Nanobody design against a bacterial DsrE family protein

Target sequence: MMFTRLYIGENDDLGKASFRDIIVTLSESELVPRTLVFWNNAVKACVEGSPLLATINKIERLGVRVLVAGHALDKLNLKAEMRAGKLANHFDLLDAISQVQKVVTF

Starting nanobody, numbered sequentially along the chain: QVQLQESGGGLVQAGGSLRLSCAASGTTFSIDSYGWYRQAPGKEREFVATIRDDGSTLYADSVKGRFTISRDNAKNTVYLQMNSLKPEDTAVYYCAVRLALYFSRGYWGQGTQVTVSS

Backbone model:
């Protein structure tokens, strides 16, 4: 499962709420993805100040592999601010994507 | 159907050690991750440690440096070495596994009691 933005659908109150709600739901779900990827602007969910940090850490404690795109953090000047998940380069991300039969992207 | 068999719990004096084991059976899928969780009386179940198929580990802050999670893939078994035990470590300890599937459920053991007396 991959997120590239901090909203689902439109960049409005509904889309932002939907993004937060699905992350909270994953942390409480019986059925979870093997790997969760935060890429592009979605890496902001994993940095200092994010209201989702505790929720993402909880997902990781469920045994989910949480990857955060290092190149995106660098471009956004947020690499030092990462607080949740594991830093991943483009080869790590490609490897994670290639190991699954299906990638769901938001 | 995944089945989990836990062992190694018991009564121990503070400062002592225990080693928990959990063997998984009843699946042809590889095990992606193992976890240990614990629940003390009147409290919610809390995270203790996880280990993934690549050997990477994660620990709760309360157990770092005292507990070590390890796995033996040939035996489909996870271990928790618990050192420098404290009375606050008293709980029922549960193992959990996730299979190497795109989406997976956690399968849970029945739990084993660990009691640490002062």
């Amino acid at each position: 499962m991959m997120f590239t933005r901090l909203y689902i659908g439109e960049n409005d109150d509904l889309g932002k709420a939907s993004f937060r709600d699905i992350i909270v739901t994953l942390s409480e779900s019986e059925l979870v993805p093997r790997t969760l990827v935060f890429w592009n602007n979605a890496v902001k969910a994993c940095v200092e100040g994010s209201p989702l940090l505790a929720t993402i850490n909880k997902i990781e404690r469920l045994g989910v592999r949480v990857l955060v795109a290092g190149h995106a953090l660098d471009k956004l000047n947020l690499k030092a601010e990462m607080r949740a998940g594991k830093l991943a380069n483009h080869f790590d991300l490609l490897d994670a994507i290639s190991q699954v039969q299906k990638v769901v992207t938001f | 159907q995944v089945q989990l068999q836990e062992s190694g719990g018991g009564l121990v004096q503070a400062g002592g050690s225990l080693r928990l084991s959990c063997a998984a059976s009843g699946t042809t899928f590889s095990i992606d991750s193992y976890g240990w969780y614990r629940q003390a009386p009147g409290k919610e179940r809390e995270f203790v440690a996880t280990i993934r198929d690549d050997g990477s580990t994660l620990y709760a802050d309360s157990v770092k440096g005292r507990f070590t999670i390890s796995r033996d893939n040939a035996k489909n078994t996870v271990y928790l070495q618990m050192n420098s035990l404290k009375p606050e470590d008293t709980a029922v300890y549960y193992c959990a596994v996730r299979l190497a599937l795109y989406f997976s459920r956690g399968y849970w053991g029945q739990g084993t009691q660990v009691t640490v007396s002062s």

All structures and outcomes here come from computed predictions of the interface, not from measurements.

Variant 1. Should we worry that Phe103→Tyr + Arg105→Tyr might harm binding? Prediction: yes, binding worsens. In the starting design, these CDR3 residues do different jobs: Phe103 lies against target Met1, Leu31, Val32 and Pro33, while Arg105 forms a salt bridge with target Glu30. The variant cannot be placed reliably on the target, so its contacts are unknown. Tyr105 lacks the charge for that bridge, but either replacement could be responsible.

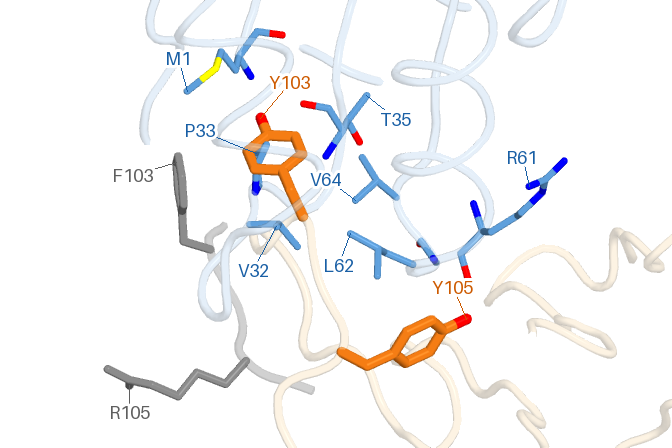
Phe103→Tyr + Arg105→Tyr overlaid on the earlier pose near target Met1, Val32, Pro33 and Leu62, with old side chains gray, new ones orange and target residues blue. The close-ups each come from a single predicted structure, whose polar contacts are dashed; a bond that most other predictions lack is treated as absent in the text.

Variant 2. Is Asp53→Ser + Leu101→Met + Ser104→His expected to enhance or reduce affinity? Prediction: reduce it. Asp53 in CDR2 pairs with target Arg34, which Leu101 in CDR3 only grazes, and Ser104 makes a backbone-to-backbone hydrogen bond with target Val32. No dependable arrangement emerges for the variant. Losing the acid or crowding the backbone with histidine could each contribute.

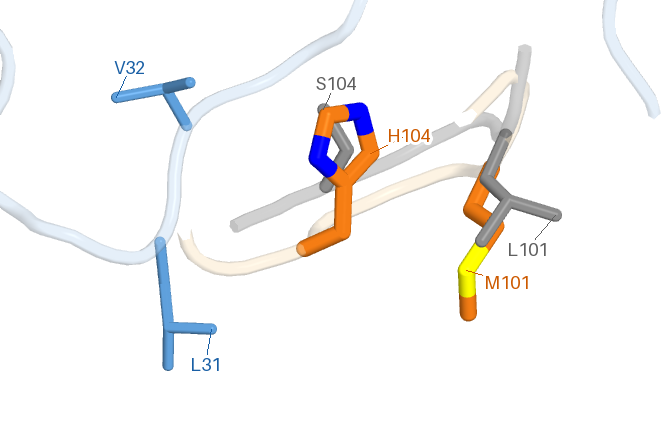
Leu101→Met + Ser104→His, with target Leu31 and Val32.

Variant 3. Would Tyr102→Glu make a stronger or a weaker candidate? Prediction: weaker, it seems. Tyr102 in CDR3 pairs its backbone with that of target Arg34, rests against target Val100 and Lys102, and hydrogen-bonds to the backbones of target Lys102 and Val104. With glutamate, the binding geometry is uncertain. In this setting, the ring and its contacts appear hard to give up.

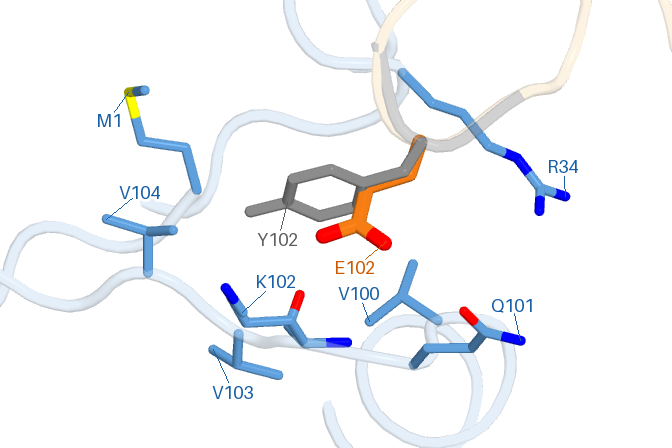
Tyr102→Glu, with target Arg34, Val100, Lys102 and Val104.

Variant 4. Is there reason to fear that Ser33→Thr + Tyr102→Glu will damage binding? Prediction: yes, it weakens. Ser33 in CDR1 has only a glancing contact with target Gly63. Threonine adds a methyl group there, but that does not make up for the change at 102, and the complex again has no reliable model.

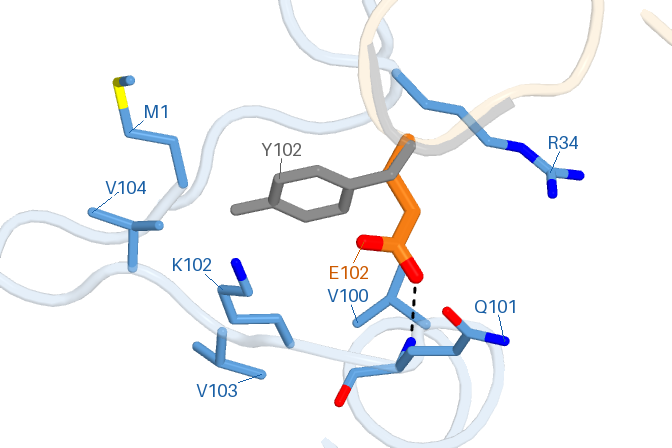
The Tyr102→Glu part of the variant, with target Arg34, Val100, Gln101 and Lys102.

Variant 5. Should Ser33→Thr + Phe103→Tyr raise or lower affinity? Prediction: lower it. The replacements add a methyl near target Gly63 and a hydroxyl to the ring that covers the target's nonpolar Met1, Leu31, Val32 and Pro33. The variant's position is too uncertain to show which matters. The starting sequence remains the working design.

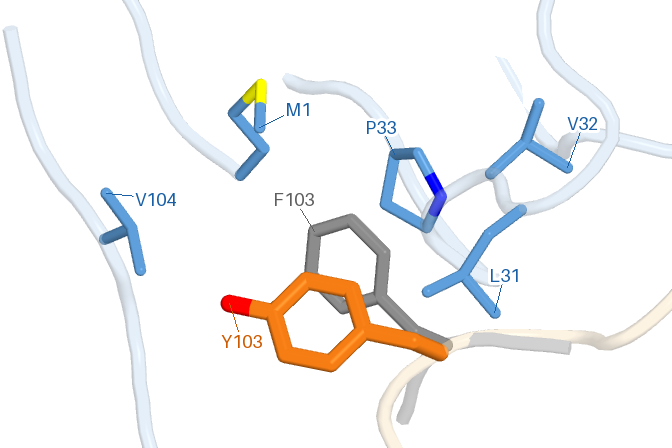
The Phe103→Tyr part of the variant, with target Met1, Leu31, Val32 and Pro33.

Variant 6. Does Asp32→Thr + Tyr102→Glu + Phe103→Tyr give a stronger or a weaker candidate? Prediction: a stronger one. Thr32 in CDR1 still touches target Arg34, without aspartate's salt bridge. Glu102 keeps the backbone pairing with Arg34 and the contact with target Val100, and trades target Lys102 and Val104 for Gln101, whose backbone it hydrogen-bonds. Tyr103 leaves target Met1 but still covers Leu31, Val32 and Pro33. Elsewhere, binder Ser33 settles against target Gly63, and binder Arg105 draws away from target Glu30.

Glu102 and Tyr103 have both appeared in weaker variants, so their effect seems to depend on context. Thr32 is the newcomer, but it is not tested alone, and the contacts do not clearly explain the gain. All three replacements enter the working design.

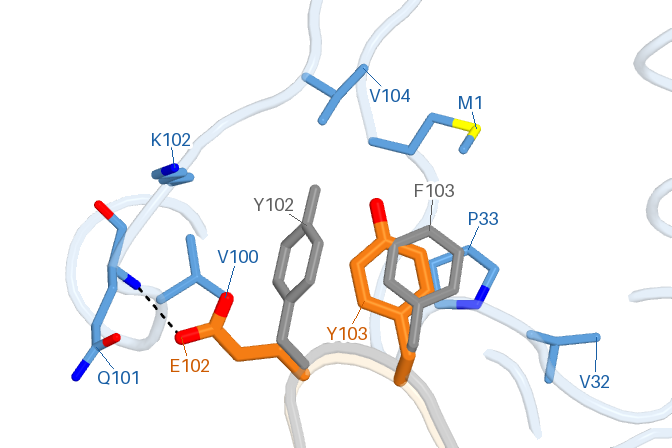
Tyr102→Glu + Phe103→Tyr, with target Val32, Pro33, Val100 and Gln101.

Variant 7. Should we be concerned that Arg105→Tyr might disrupt binding? Prediction: yes, binding becomes much worse. Arg105 now only brushes target Glu30 and Leu31, yet replacing it leaves no trustworthy model of the complex. So light a contact does not account for so large a loss. A flexible positive side chain may suit the surroundings of Glu30 better than a neutral ring.

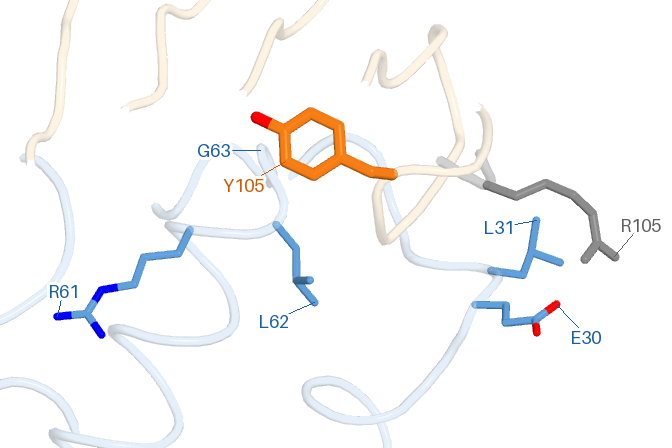
Arg105→Tyr overlaid on the earlier pose, with target Glu30, Leu31 and Leu62.

Variant 8. Is Ser33→Thr + Ser56→Asp expected to enhance or reduce affinity? Prediction: enhance it. Thr33 keeps serine's contact with target Gly63 and adds a hydrogen bond to its backbone. Ser56 in CDR2 has no lasting partner, whereas Asp56 forms a salt bridge with target Lys86, though it also comes near the like-charged target Glu60. Binder Asp54 gains a salt bridge with target Arg65. The new polar links plausibly outweigh the repulsion, although the credit cannot be divided. Both replacements join the working design.

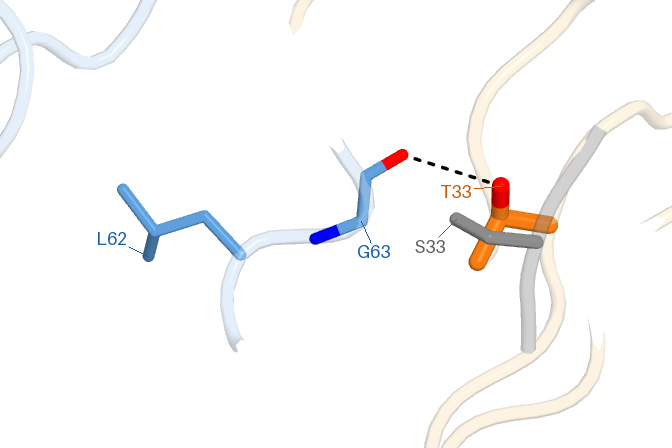
The Ser33→Thr part of the variant, with target Leu62 and Gly63.

Variant 9. Would Leu58→Tyr + Tyr103→Ser + Arg105→Asn be a stronger or a weaker candidate? Prediction: far weaker. In the working design, Leu58 in CDR2 leans on target Glu60, Tyr103 covers target Leu31, Val32 and Pro33, and Arg105 again bridges to target Glu30. The variant finds no convincing placement. Serine is probably too small to cover that patch and asparagine cannot form a salt bridge, while the bulkier Tyr58 may add to the cost.

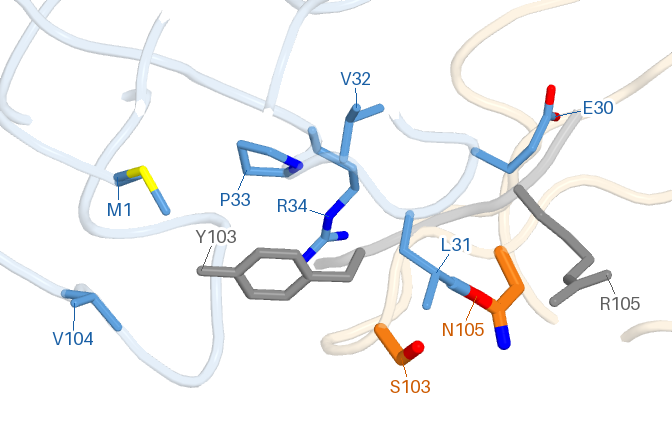
Tyr103→Ser + Arg105→Asn, with target Glu30, Leu31, Val32 and Pro33.

Variant 10. Need we worry about Asp54→Glu + Leu58→Ile + Ser104→Thr? Prediction: yes, binding declines. Each new residue keeps its predecessor's interaction: Glu54 bridges to target Arg65, Ile58 touches target Glu60, and Thr104 pairs with the backbone of target Val32. Binder Asp56 even moves from target Glu60 toward Lys86, and binder Arg105 gains contact with target Leu31. These contacts leave the decline unexplained, and show that conservative replacements can keep their partners without keeping the predicted affinity.

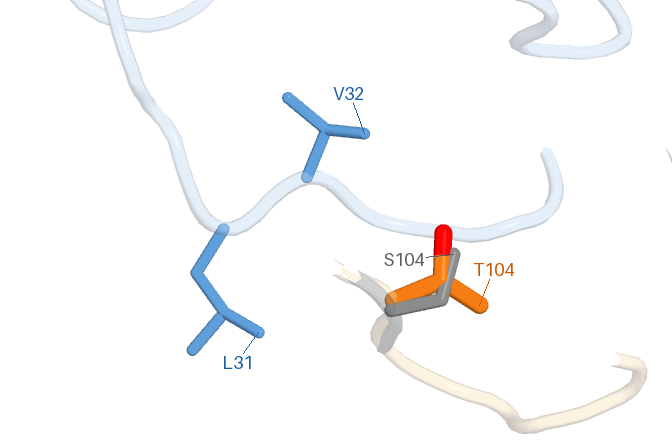
The Ser104→Thr part of the variant, with target Leu31 and Val32.

Variant 11. Should Arg52→Tyr + Leu58→Arg raise or lower affinity? Prediction: lower it sharply. Arg52 in CDR2 hydrogen-bonds to the backbone of target Gly63 and lies along target Arg65, despite their shared charge. On paper, tyrosine removes that repulsion and Arg58 offers target Glu60 an opposite charge, yet the variant has no dependable binding geometry. The fit of the original side chains may matter more than simple charge matching.

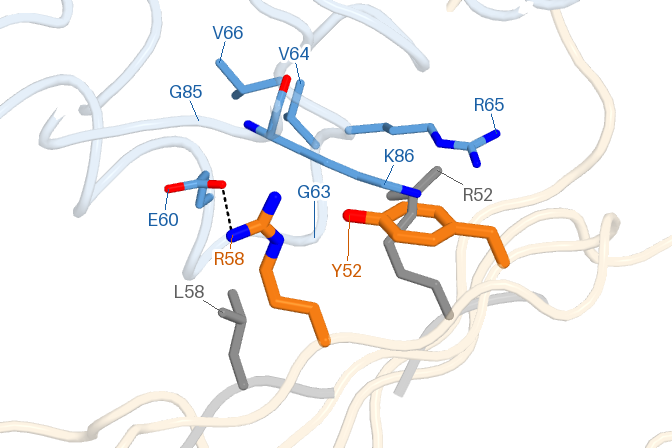
Arg52→Tyr + Leu58→Arg, with target Glu60, Gly63 and Arg65.

Variant 12. Does Ser104→Arg make a stronger or a weaker candidate? Prediction: a much weaker one. Ser104 bonds to target Val32 through its backbone, which arginine could do in principle, but the modelled complex becomes unreliable. Histidine and threonine here also belong to weaker variants, though alongside other replacements. A reasonable inference is that this close backbone pairing favors a small side chain.

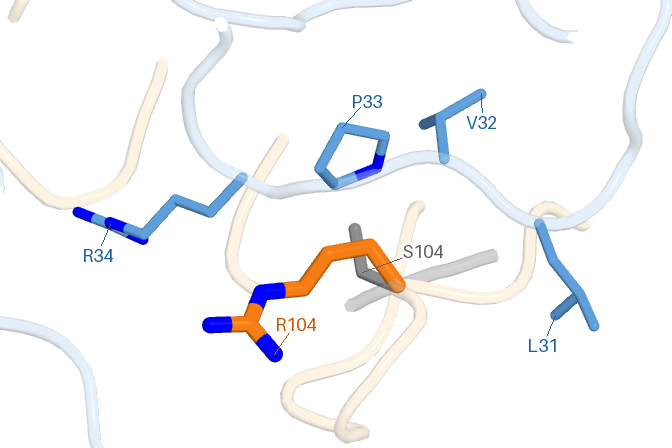
Ser104→Arg, with target Leu31, Val32, Pro33 and Arg34.

Variant 13. Is there reason to fear that Asp56→Tyr + Tyr103→Phe + Arg105→Glu will damage binding? Prediction: yes, it weakens. Tyr56 hydrogen-bonds to target Glu60 and touches target Lys86, but gives up aspartate's salt bridge. Phe103 regains target Met1 while keeping Leu31, Val32 and Pro33. Glu105 only skims target Glu30 and Leu31, putting an acid where arginine supplied the opposite charge. The two lost salt bridges may outweigh the added contacts.

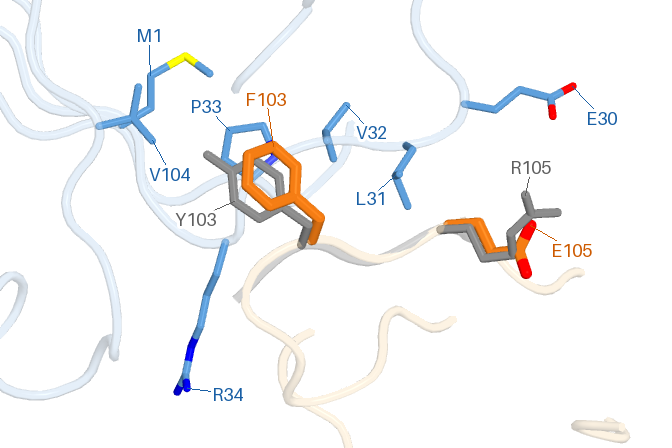
Tyr103→Phe + Arg105→Glu, with target Met1, Glu30, Leu31 and Val32.

Variant 14. Is Thr32→Gln + Tyr103→Phe expected to enhance or reduce affinity? Prediction: reduce it greatly. Thr32 sits against target Arg34 and Tyr103 against target Leu31, Val32 and Pro33, and the variant's own contacts cannot be established. Phenylalanine fits this patch in the starting design and in variant 13, which casts suspicion on the longer Gln32. Both returns to Phe103 fare worse, however, so it may share the blame.

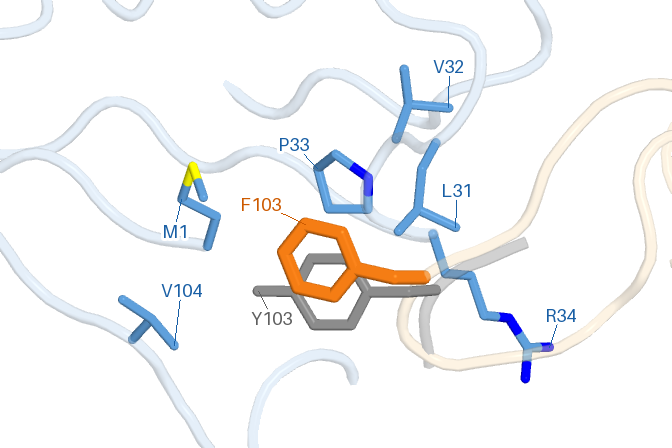
The Tyr103→Phe part of the variant, with target Met1, Leu31, Val32 and Pro33.

Variant 15. Would Arg52→Pro + Arg98→Ser + Gly106→Ala be a stronger or a weaker candidate? Prediction: far weaker. Arg52 hydrogen-bonds to the backbone of target Gly63, and Arg98 in CDR3 to that of target Leu62, while touching both residues. Gly106, also in CDR3, just reaches target Glu30. No reliable complex results. Shortening both arginines probably removes their hold on this loop, and proline may distort CDR2. The effect of alanine cannot be separated out.

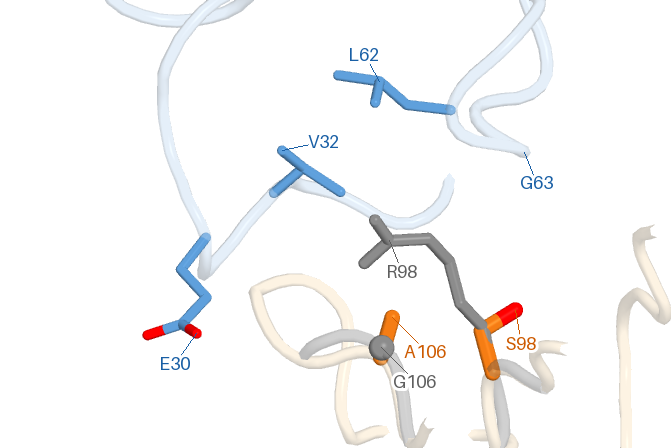
Arg98→Ser + Gly106→Ala overlaid on the earlier pose, with target Glu30, Leu62 and Gly63.

Variant 16. Should we worry that Gly106→Leu might harm binding? Prediction: no, binding improves greatly. Glycine has no side chain and only grazes target Glu30, whereas leucine reaches target Leu62. Burying these two nonpolar side chains together is the likely benefit. Binder Asp56 also fits more closely against target Lys86, while binder Thr32 and Asp53 lose their interactions with target Arg34. As the only replacement, Leu106 earns the credit and enters the working design.

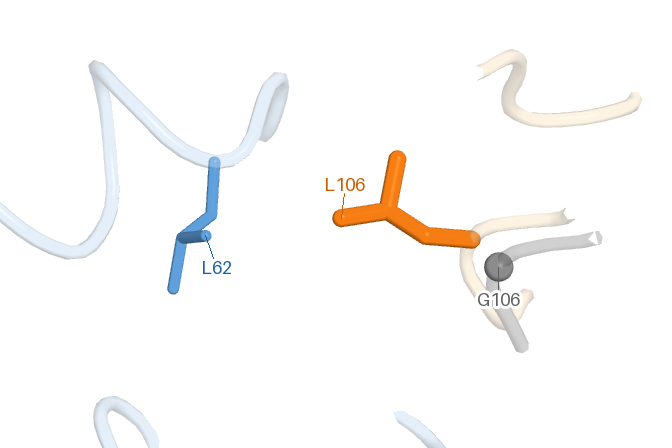
Gly106→Leu, with target Leu62.

Variant 16 is the best design overall, with a confidently modelled interface and predicted binding far better than at the start. It carries Asp32→Thr + Ser33→Thr + Ser56→Asp + Tyr102→Glu + Phe103→Tyr + Gly106→Leu.

Final sequence: QVQLQESGGGLVQAGGSLRLSCAASGTTFSITTYGWYRQAPGKEREFVATIRDDGDTLYADSVKGRFTISRDNAKNTVYLQMNSLKPEDTAVYYCAVRLALEYSRLYWGQGTQVTVSS

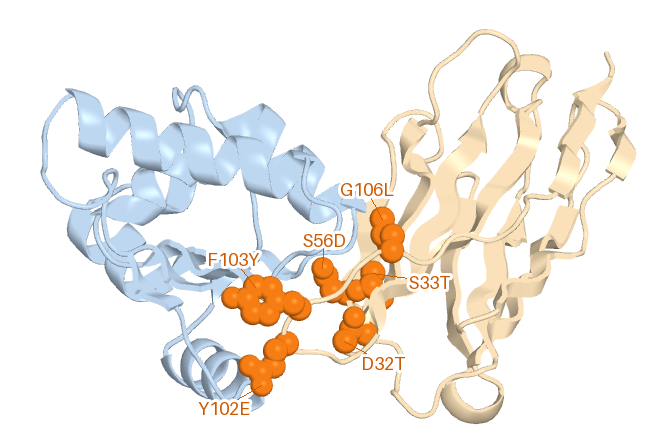
The final complex, with the target pale blue, the binder pale orange and the side chains that differ from the start as orange spheres.

The predictions favor a binder that holds two main stretches of this target. Along target residues 30 to 34, CDR3 pairs backbone to backbone through positions 102 and 104. The preferred side chains are a small serine at 104, an aromatic ring at 103 over target Leu31, Val32 and Pro33, and arginine at 105 facing target Glu30. Glu102 reaches target Val100 and Gln101, but is favored only in a combination that includes Thr32 and Tyr103.

Along target residues 60 to 63, the predictions favor hydrogen bonds to the backbone from binder Tyr37, Arg98 and Thr33, with nonpolar contact from Phe47, Leu58 and Leu106. Leucine at 106 against target Leu62 is the clearest single gain. Nearby, the favored design has an acid at 56 facing target Lys86 and keeps Arg52 beside target Arg65.

The models argue most directly against arginine at 104 and tyrosine at 105. On evidence from combined replacements, they also discourage shrinking the ring at 103, placing an acid at 105, and replacing Arg52, Leu58 or Arg98.